# Minibinder substitutions against an AcrR family regulator

A glutamate on one helix of the target meets both contact helices of the starting minibinder, at a site rich in acidic side chains. The target is an AcrR family DNA-binding transcriptional regulator from Pseudonocardiaceae, possibly a single domain of it.

Target sequence: MAGRRGDTRERIQRVALELFVEQGYEKTSLREIAERLGVTKAALYYHFRTKEDIVHSLVADLSAALDELLEWAGERPRAREEVLRRFAALVDQRFGPVMEFVQQNMPAMRELGLKHTLGEKLAELFQLICADDEDPATQLRARLALVALILGANPMFSSGRVAPPPRDVALEVALELAVPRRSGGSAT

Starting binder, 68 residues: SLREIARTKLRLSENAYREARRKGDERAARGARILIDMFKEVLRTGSPRKIIQAMVAYYRFSRWLRSQ

A model of the two together, with the target as the first chain:
């Protein structure tokens, strides 16, 4: 069993995100999170003093994971495909609910001063997978590839009727956009 | 642009240096000082490859700082 203290922190984060998605950020209380988790309010307070602290920790964890990806990608210039695959895995694994929460709660993110943290890192990721001297169409394709992966985690409409694409489809589309493909599809 | 990102990282490194000095954290201050010097030099020379290398150093420092 991996570290019990770290396990409890992560469990609180997961349960909080579930409640935020189910009933909304504003309607969720620390007491409800503790009840769902089966712990005392005091045990929860040991890790997080406020609901806002939980949100800050979720964004901080995602930000740290993006920093690690940015470091990895910077050491391997022009590794577009591998960067996109690693970003897709990051989105899929532990941070899918965080990305959904961020998109559904942009006003709350702005109030907490967290909106620019993730956006700046995504802009940096774009710069690492697409050189400044590439033509405008190539730059647009790289930007759209990142967007396609983010959409694979969340629908474009918070209340939309369109299911998000399967993650393997989102990655396939992203790779087709950012990695030059062989000429194909010509009927001639 | 890479230069705009590098300028932003320079300002963030300067903030980190001031904060480390205020707290008396000598190791963090040395790390932030190194980053400041790196970003100033690569911005002066204009090498995109060297700017990216400085960005990598920045994120490595950020990870080290979080591990304390």

That glutamate is Glu124. Binder Ile5 and Lys9 reach it from helix 1, and Met55 and Tyr59 from helix 3, which also runs past target Asp67, Glu71 and Glu75. Every structure and binding outcome here is a prediction from modelling, not a measurement. Each design is built on and compared with the parent, meaning the best design so far.

## p.Leu2Ser/p.Met55Ile/p.Tyr59Glu

In brief, the prediction for p.Leu2Ser/p.Met55Ile/p.Tyr59Glu is far worse binding. In the parent, Leu2 rests against target Gln127 and Met55 against Glu124, while Tyr59 covers Asp67 and Leu70 and hydrogen-bonds to Glu124. The variant cannot be placed reliably. A glutamate among these acids is probably repelled, but its effect is not separable from the others. The parent stays.

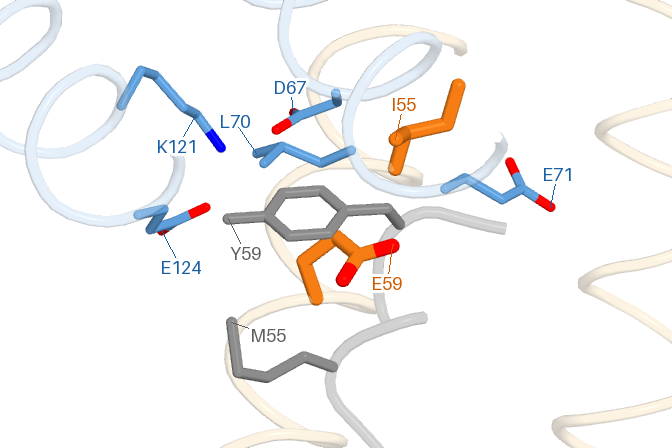
Binder p.Tyr59Glu and p.Met55Ile near target Asp67, Leu70 and Glu124, with old side chains gray, new ones orange and target residues blue. The close-ups each come from a single predicted structure, whose polar contacts are dashed; the discussion ignores those that don't recur across predictions.

## p.Ile52Asp

The p.Ile52Asp variant shows far poorer predicted binding and is dropped. Binder Ile52, on helix 3, lies against target Gly74 and Leu128. No dependable pose emerges with aspartate, which would presumably have to shed water there without an opposite charge to compensate.

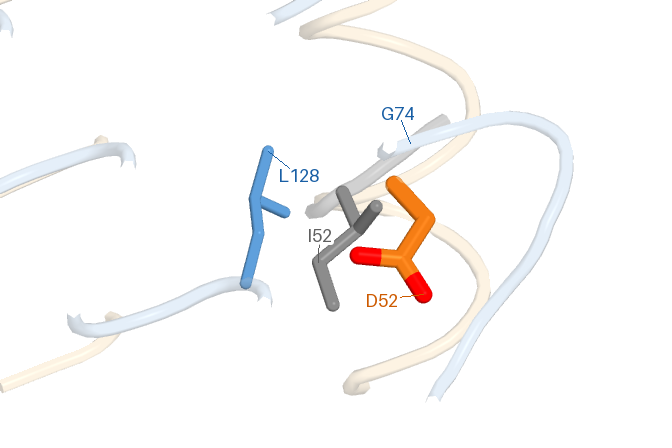
Binder p.Ile52Asp, overlaid on the parent's pose, beside target Gly74 and Leu128.

## p.Arg60Leu

Predicted affinity after p.Arg60Leu stands far below that of the parent, which is retained. Arg60 on binder helix 3 forms salt bridges with target Glu71 and Glu75. The variant's placement is uncertain, but leucine cannot pair with either carboxylate, a likely reason for the loss.

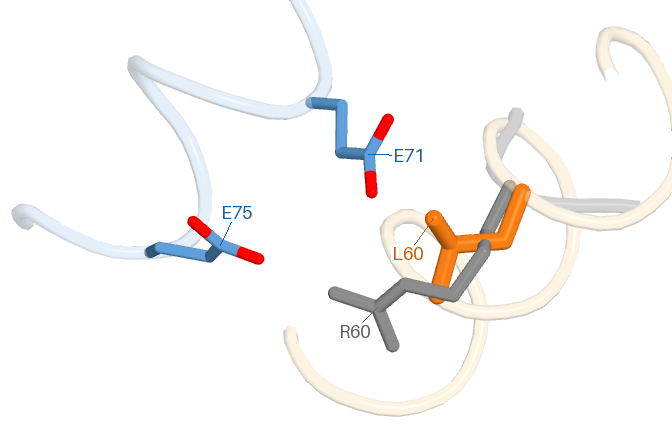
Binder p.Arg60Leu, overlaid on the parent's pose, with target Glu71 and Glu75.

## p.Leu2Phe

The short verdict on p.Leu2Phe is far worse computed binding, so leucine stays. Binder Leu2 sits against target Gln127 at the start of helix 1. Phenylalanine is also hydrophobic, but its larger, rigid ring may not fit, although there is no trustworthy pose to confirm this.

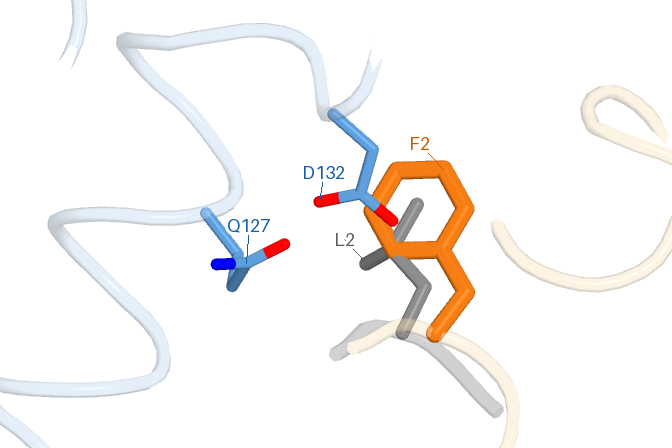
Binder p.Leu2Phe, overlaid on the parent's pose, near target Gln127 and Asp132.

## p.Tyr59Phe/p.Arg63Glu/p.Arg66Leu

The p.Tyr59Phe/p.Arg63Glu/p.Arg66Leu variant shows poorer modelled binding and is not kept. Helix 3 gives up the Tyr59 hydrogen bond to target Glu124 and the salt bridges from Arg63 to Glu71 and from Arg66 to Asp67.

The binder adopts a different pose. Its Phe59 meets target Phe95, Met99 and Leu122, and its Leu66 lies by Met106, Met109 and Leu114. Binder Glu63 hydrogen-bonds to the backbone of target Glu120, close to that residue's like charge. The move suggests that the altered helix no longer complements the original acidic surface.

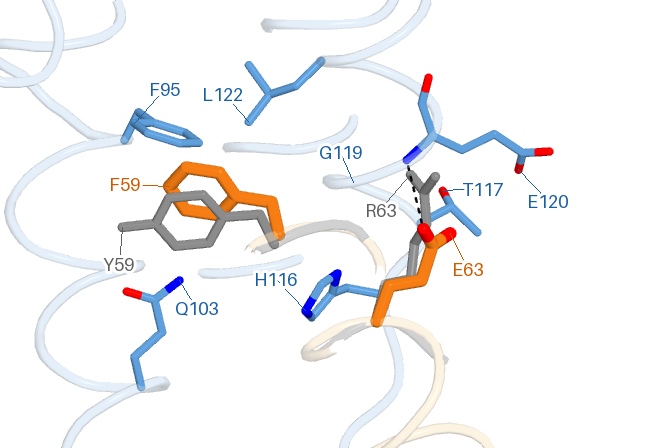
Binder p.Tyr59Phe and p.Arg63Glu, with the parent overlaid on the new pose, near target Phe95, His116, Glu120 and Leu122.

## p.Ile52Gln

Expected affinity after p.Ile52Gln stands below that of the parent, which carries on. Glutamine puts a polar amide where isoleucine meets target Gly74 and Leu128, and the resulting pose is unreliable. The penalty is smaller than with aspartate, perhaps because glutamine brings no negative charge.

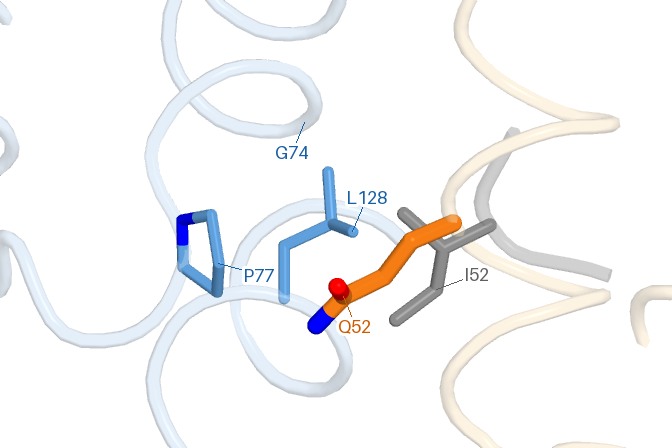
Binder p.Ile52Gln beside target Gly74, Pro77 and Leu128.

## p.Leu2Phe/p.Val56Thr

Summed up, p.Leu2Phe/p.Val56Thr is predicted to be far worse, and it is discarded. Binder Val56 nestles against target Glu71, Gly74 and Glu75. Threonine has a similar shape but trades a methyl for a hydroxyl. The complex is not modelled with confidence, and since p.Leu2Phe alone causes a large drop, this design says little about threonine.

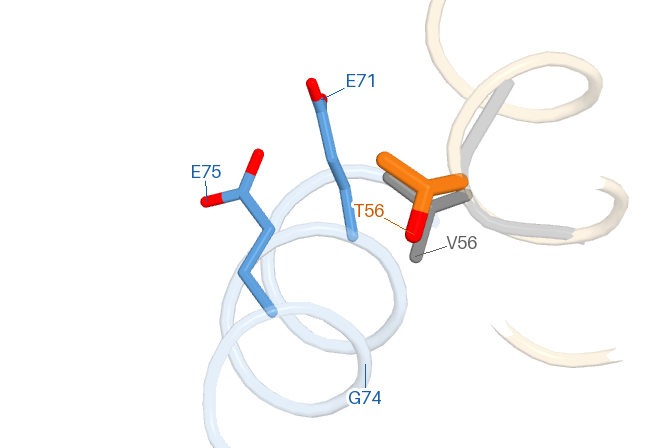
Binder p.Val56Thr, overlaid on the parent's pose, with target Glu71, Gly74 and Glu75.

## p.Ser1Leu/p.Ile52Arg/p.Met55Leu

The p.Ser1Leu/p.Ile52Arg/p.Met55Leu variant shows essentially unchanged predicted binding, and the parent stays. The pose shifts. Binder Ser1 only grazes target Gln127 and Asp132, whereas Leu1 settles on Ala123. Arg52 keeps the contact with target Leu128 but not Gly74, and Leu55 touches both Glu124 and Leu128.

Elsewhere, binder Thr8 gains a hydrogen bond to target Glu120, but binder Glu4 approaches that same acid, and Val56 and Arg60 lose some packing against the target. Gains and losses plausibly cancel.

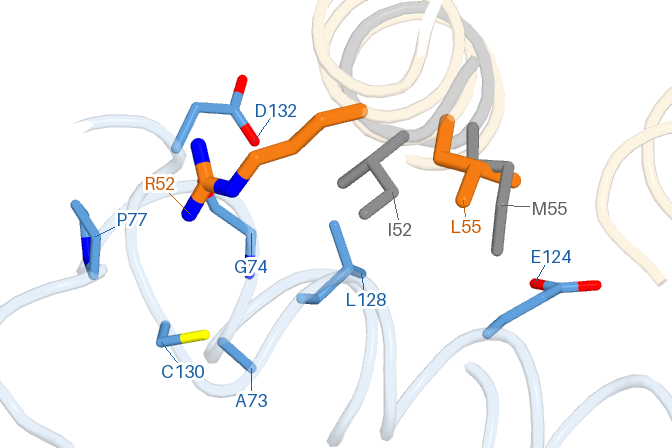
Binder p.Ile52Arg and p.Met55Leu, with the parent overlaid on the new pose, near target Gly74, Glu124 and Leu128.

## p.Arg18Glu/p.Ile52Arg

Computed affinity after p.Arg18Glu/p.Ile52Arg stands above that of the parent, and both substitutions are carried forward. Binder Arg52 preserves isoleucine's contacts with target Gly74 and Leu128, adds Pro77, and hydrogen-bonds to the backbones of Ala73 and Leu128. Binder Met55 also gains target Leu128, while Arg66 leaves Ala64.

Arginine seems suited here because its aliphatic stem can pack while its tip donates hydrogen bonds. Position 18, on helix 1, has no lasting target contact with either residue. Arg52 is thus the likelier contributor, though no design isolates it.

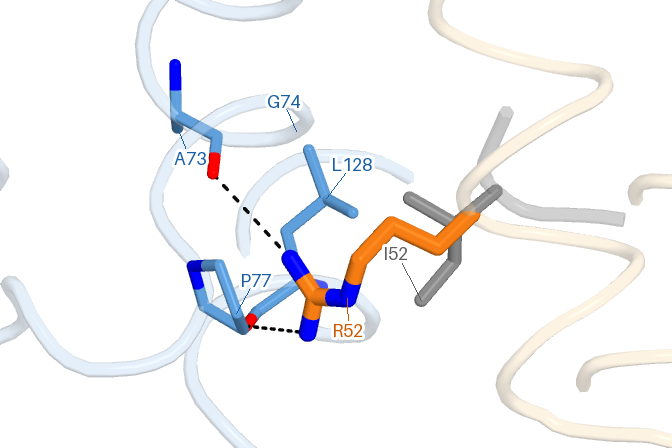
Binder p.Ile52Arg among target Ala73, Gly74, Pro77 and Leu128.

## p.Ser1Leu/p.Lys9Met/p.Met55Leu

Put briefly, p.Ser1Leu/p.Lys9Met/p.Met55Leu is modelled as far worse, and it is set aside. Binder Lys9 forms a salt bridge with target Glu124, although it also lies near Lys121. Methionine removes attraction and repulsion alike. The lost bridge may dominate, but no reliable pose is available, and the design also alters Met55, against target Glu124 and Leu128, and the peripheral Ser1.

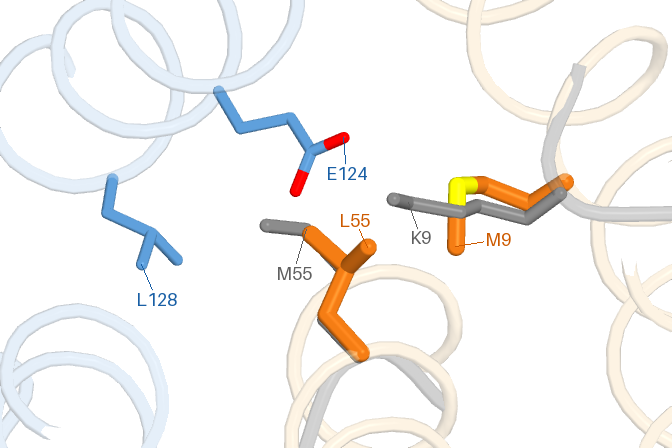
Binder p.Met55Leu and p.Lys9Met, overlaid on the parent's pose, with target Glu124 and Leu128.

## p.Ser62Leu

The p.Ser62Leu variant shows better predicted binding and becomes the parent. Binder Ser62 has no persistent target contact, and leucine merely brushes target Asp67, so the contacts do not explain the gain.

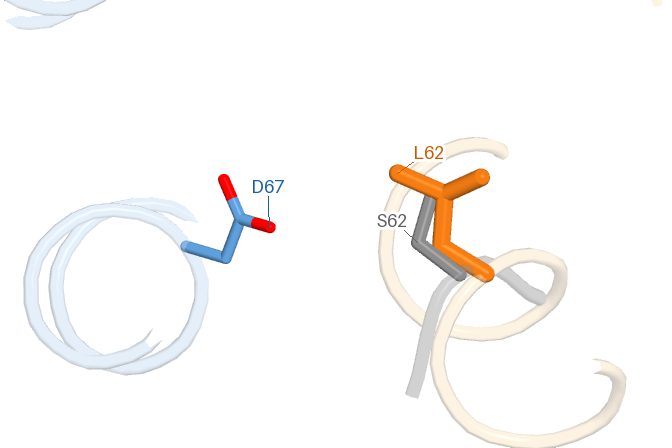
Binder p.Ser62Leu next to target Asp67.

## p.Ile51Leu/p.Arg52Ile

Modelled affinity after p.Ile51Leu/p.Arg52Ile stands far below that of the parent, so neither substitution is kept. Binder Ile51 only skims target Gln127, whereas Arg52 hydrogen-bonds to the backbones of Ala73 and Leu128, which an isoleucine side chain cannot do. That loss is a plausible cause, though the pose is uncertain and p.Ile51Leu may contribute.

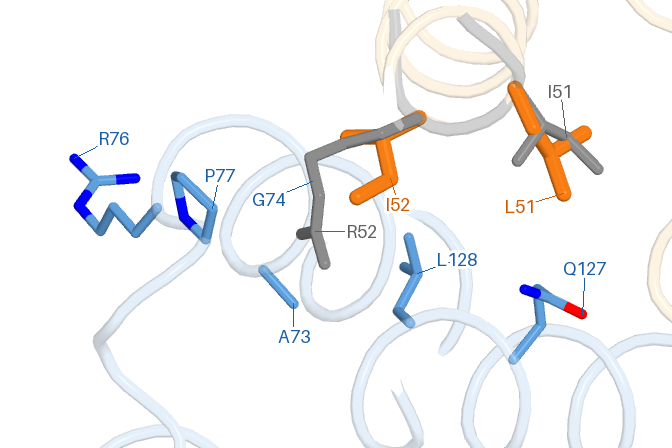
Binder p.Arg52Ile and p.Ile51Leu, overlaid on the parent's pose, near target Ala73, Gln127 and Leu128.

## p.Thr8Arg/p.Leu62Ser/p.Arg66Tyr

In a word, the prediction for p.Thr8Arg/p.Leu62Ser/p.Arg66Tyr is better, and this design becomes the parent. On helix 1, Thr8 hardly reaches target Glu120, but the longer, positive Arg8 forms salt bridges with Glu120 and Glu124. On helix 3, Tyr66 gives up arginine's bridge to target Asp67, lies across Ala60, Asp61 and Ala64, and hydrogen-bonds to Asp61. The restored Ser62 now hydrogen-bonds to Asp67.

Binder Arg63 gains packing against target Asp67 and Glu68, while binder Pro48 and Met55 lose Asp132 and Glu124, respectively. Engaging more of the acidic surface probably helps, but no single substitution can take the credit.

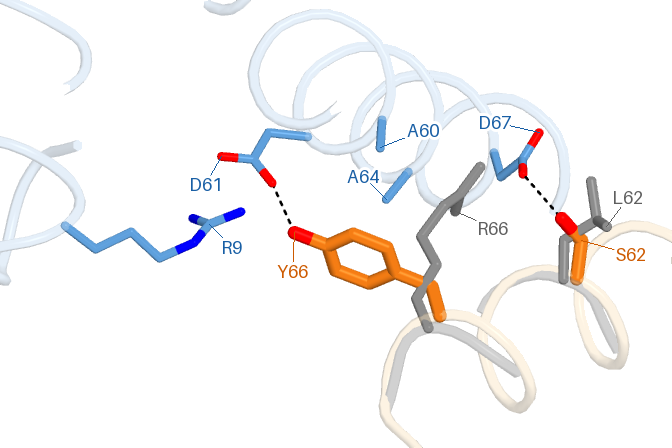
Binder p.Arg66Tyr and p.Leu62Ser, with the previous parent overlaid on the new pose, near target Ala60, Asp61, Ala64 and Asp67.

## p.Arg52Tyr/p.Tyr59Arg/p.Arg63Lys

The p.Arg52Tyr/p.Tyr59Arg/p.Arg63Lys variant shows far poorer computed binding and is dropped. In the parent, Arg52 hydrogen-bonds to the target's Leu128 backbone, Tyr59 covers Leu70 and Glu71 while bonding to Glu124, and Arg63 pairs with Glu71. The variant has no convincing placement. Its net charge is unchanged, which suggests that side-chain shape and the location of each charge matter.

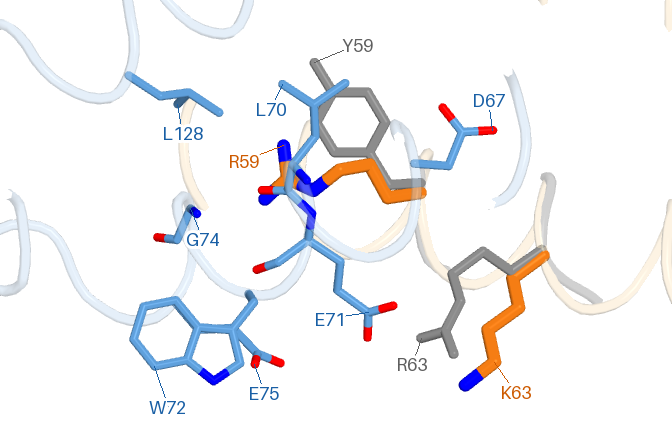
Binder p.Tyr59Arg and p.Arg63Lys, overlaid on the parent's pose, with target Asp67, Leu70 and Glu71.

## p.Ser1Pro/p.Arg52Asn/p.Tyr59Trp

Predicted affinity after p.Ser1Pro/p.Arg52Asn/p.Tyr59Trp stands far below that of the parent, which remains. Binder Ser1 has only a glancing contact with target Gln127. Asparagine may be too short to replace Arg52 at the target's Leu128 backbone, and the bulkier tryptophan lacks the hydroxyl that Tyr59 offers Glu124. Without a dependable pose, these remain inferences.

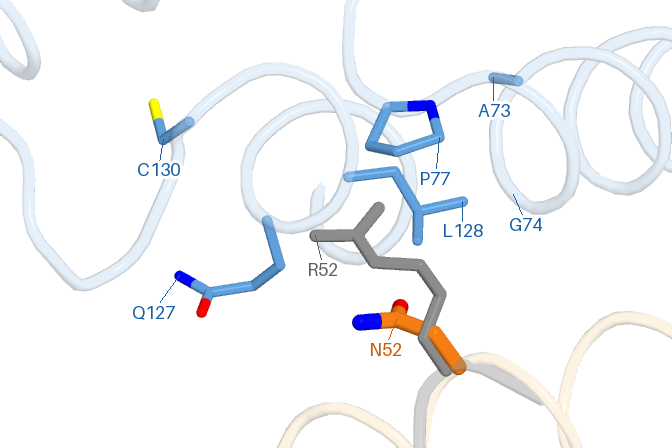
Binder p.Arg52Asn, overlaid on the parent's pose, near target Ala73, Gly74, Pro77 and Leu128.

## The best design and what the target favors

The best design is p.Thr8Arg/p.Arg18Glu/p.Ile52Arg/p.Arg66Tyr relative to the start. It has a confidently modelled interface and is predicted to bind far better than the starting binder.

Final sequence: SLREIARRKLRLSENAYEEARRKGDERAARGARILIDMFKEVLRTGSPRKIRQAMVAYYRFSRWLYSQ

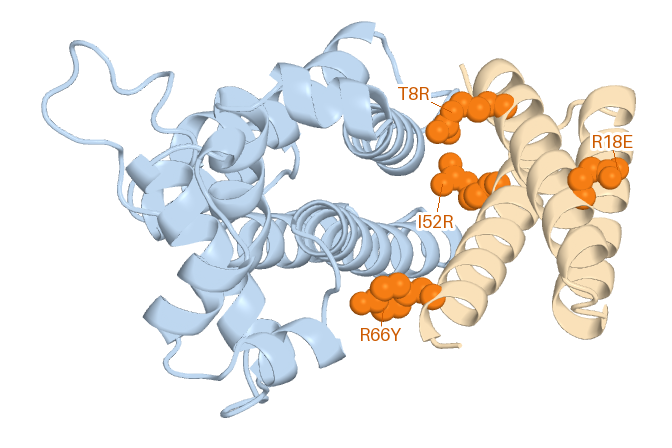
The final complex, with the target pale blue, the binder pale orange and side chains that differ from the start as orange spheres.

The predictions favor long, positive side chains facing the target's acids: binder Arg8 and Lys9 toward Glu120 and Glu124, and Arg60 and Arg63 toward Glu71 and Glu75. They also favor residues that both pack and hydrogen-bond, namely Arg52 at target Gly74 and Leu128, Tyr59 between Leu70 and Glu124, and Tyr66 at Asp61 and Ala64. Binder Ile5, Met55 and Val56 supply nonpolar packing, while position 62 accepts leucine or serine, depending on context.

The predictions argue against aspartate or glutamine at binder position 52, phenylalanine at 2 and leucine at 60. Designs replacing Lys9, Tyr59 or Arg63 also fare worse, although that evidence comes only from combined substitutions.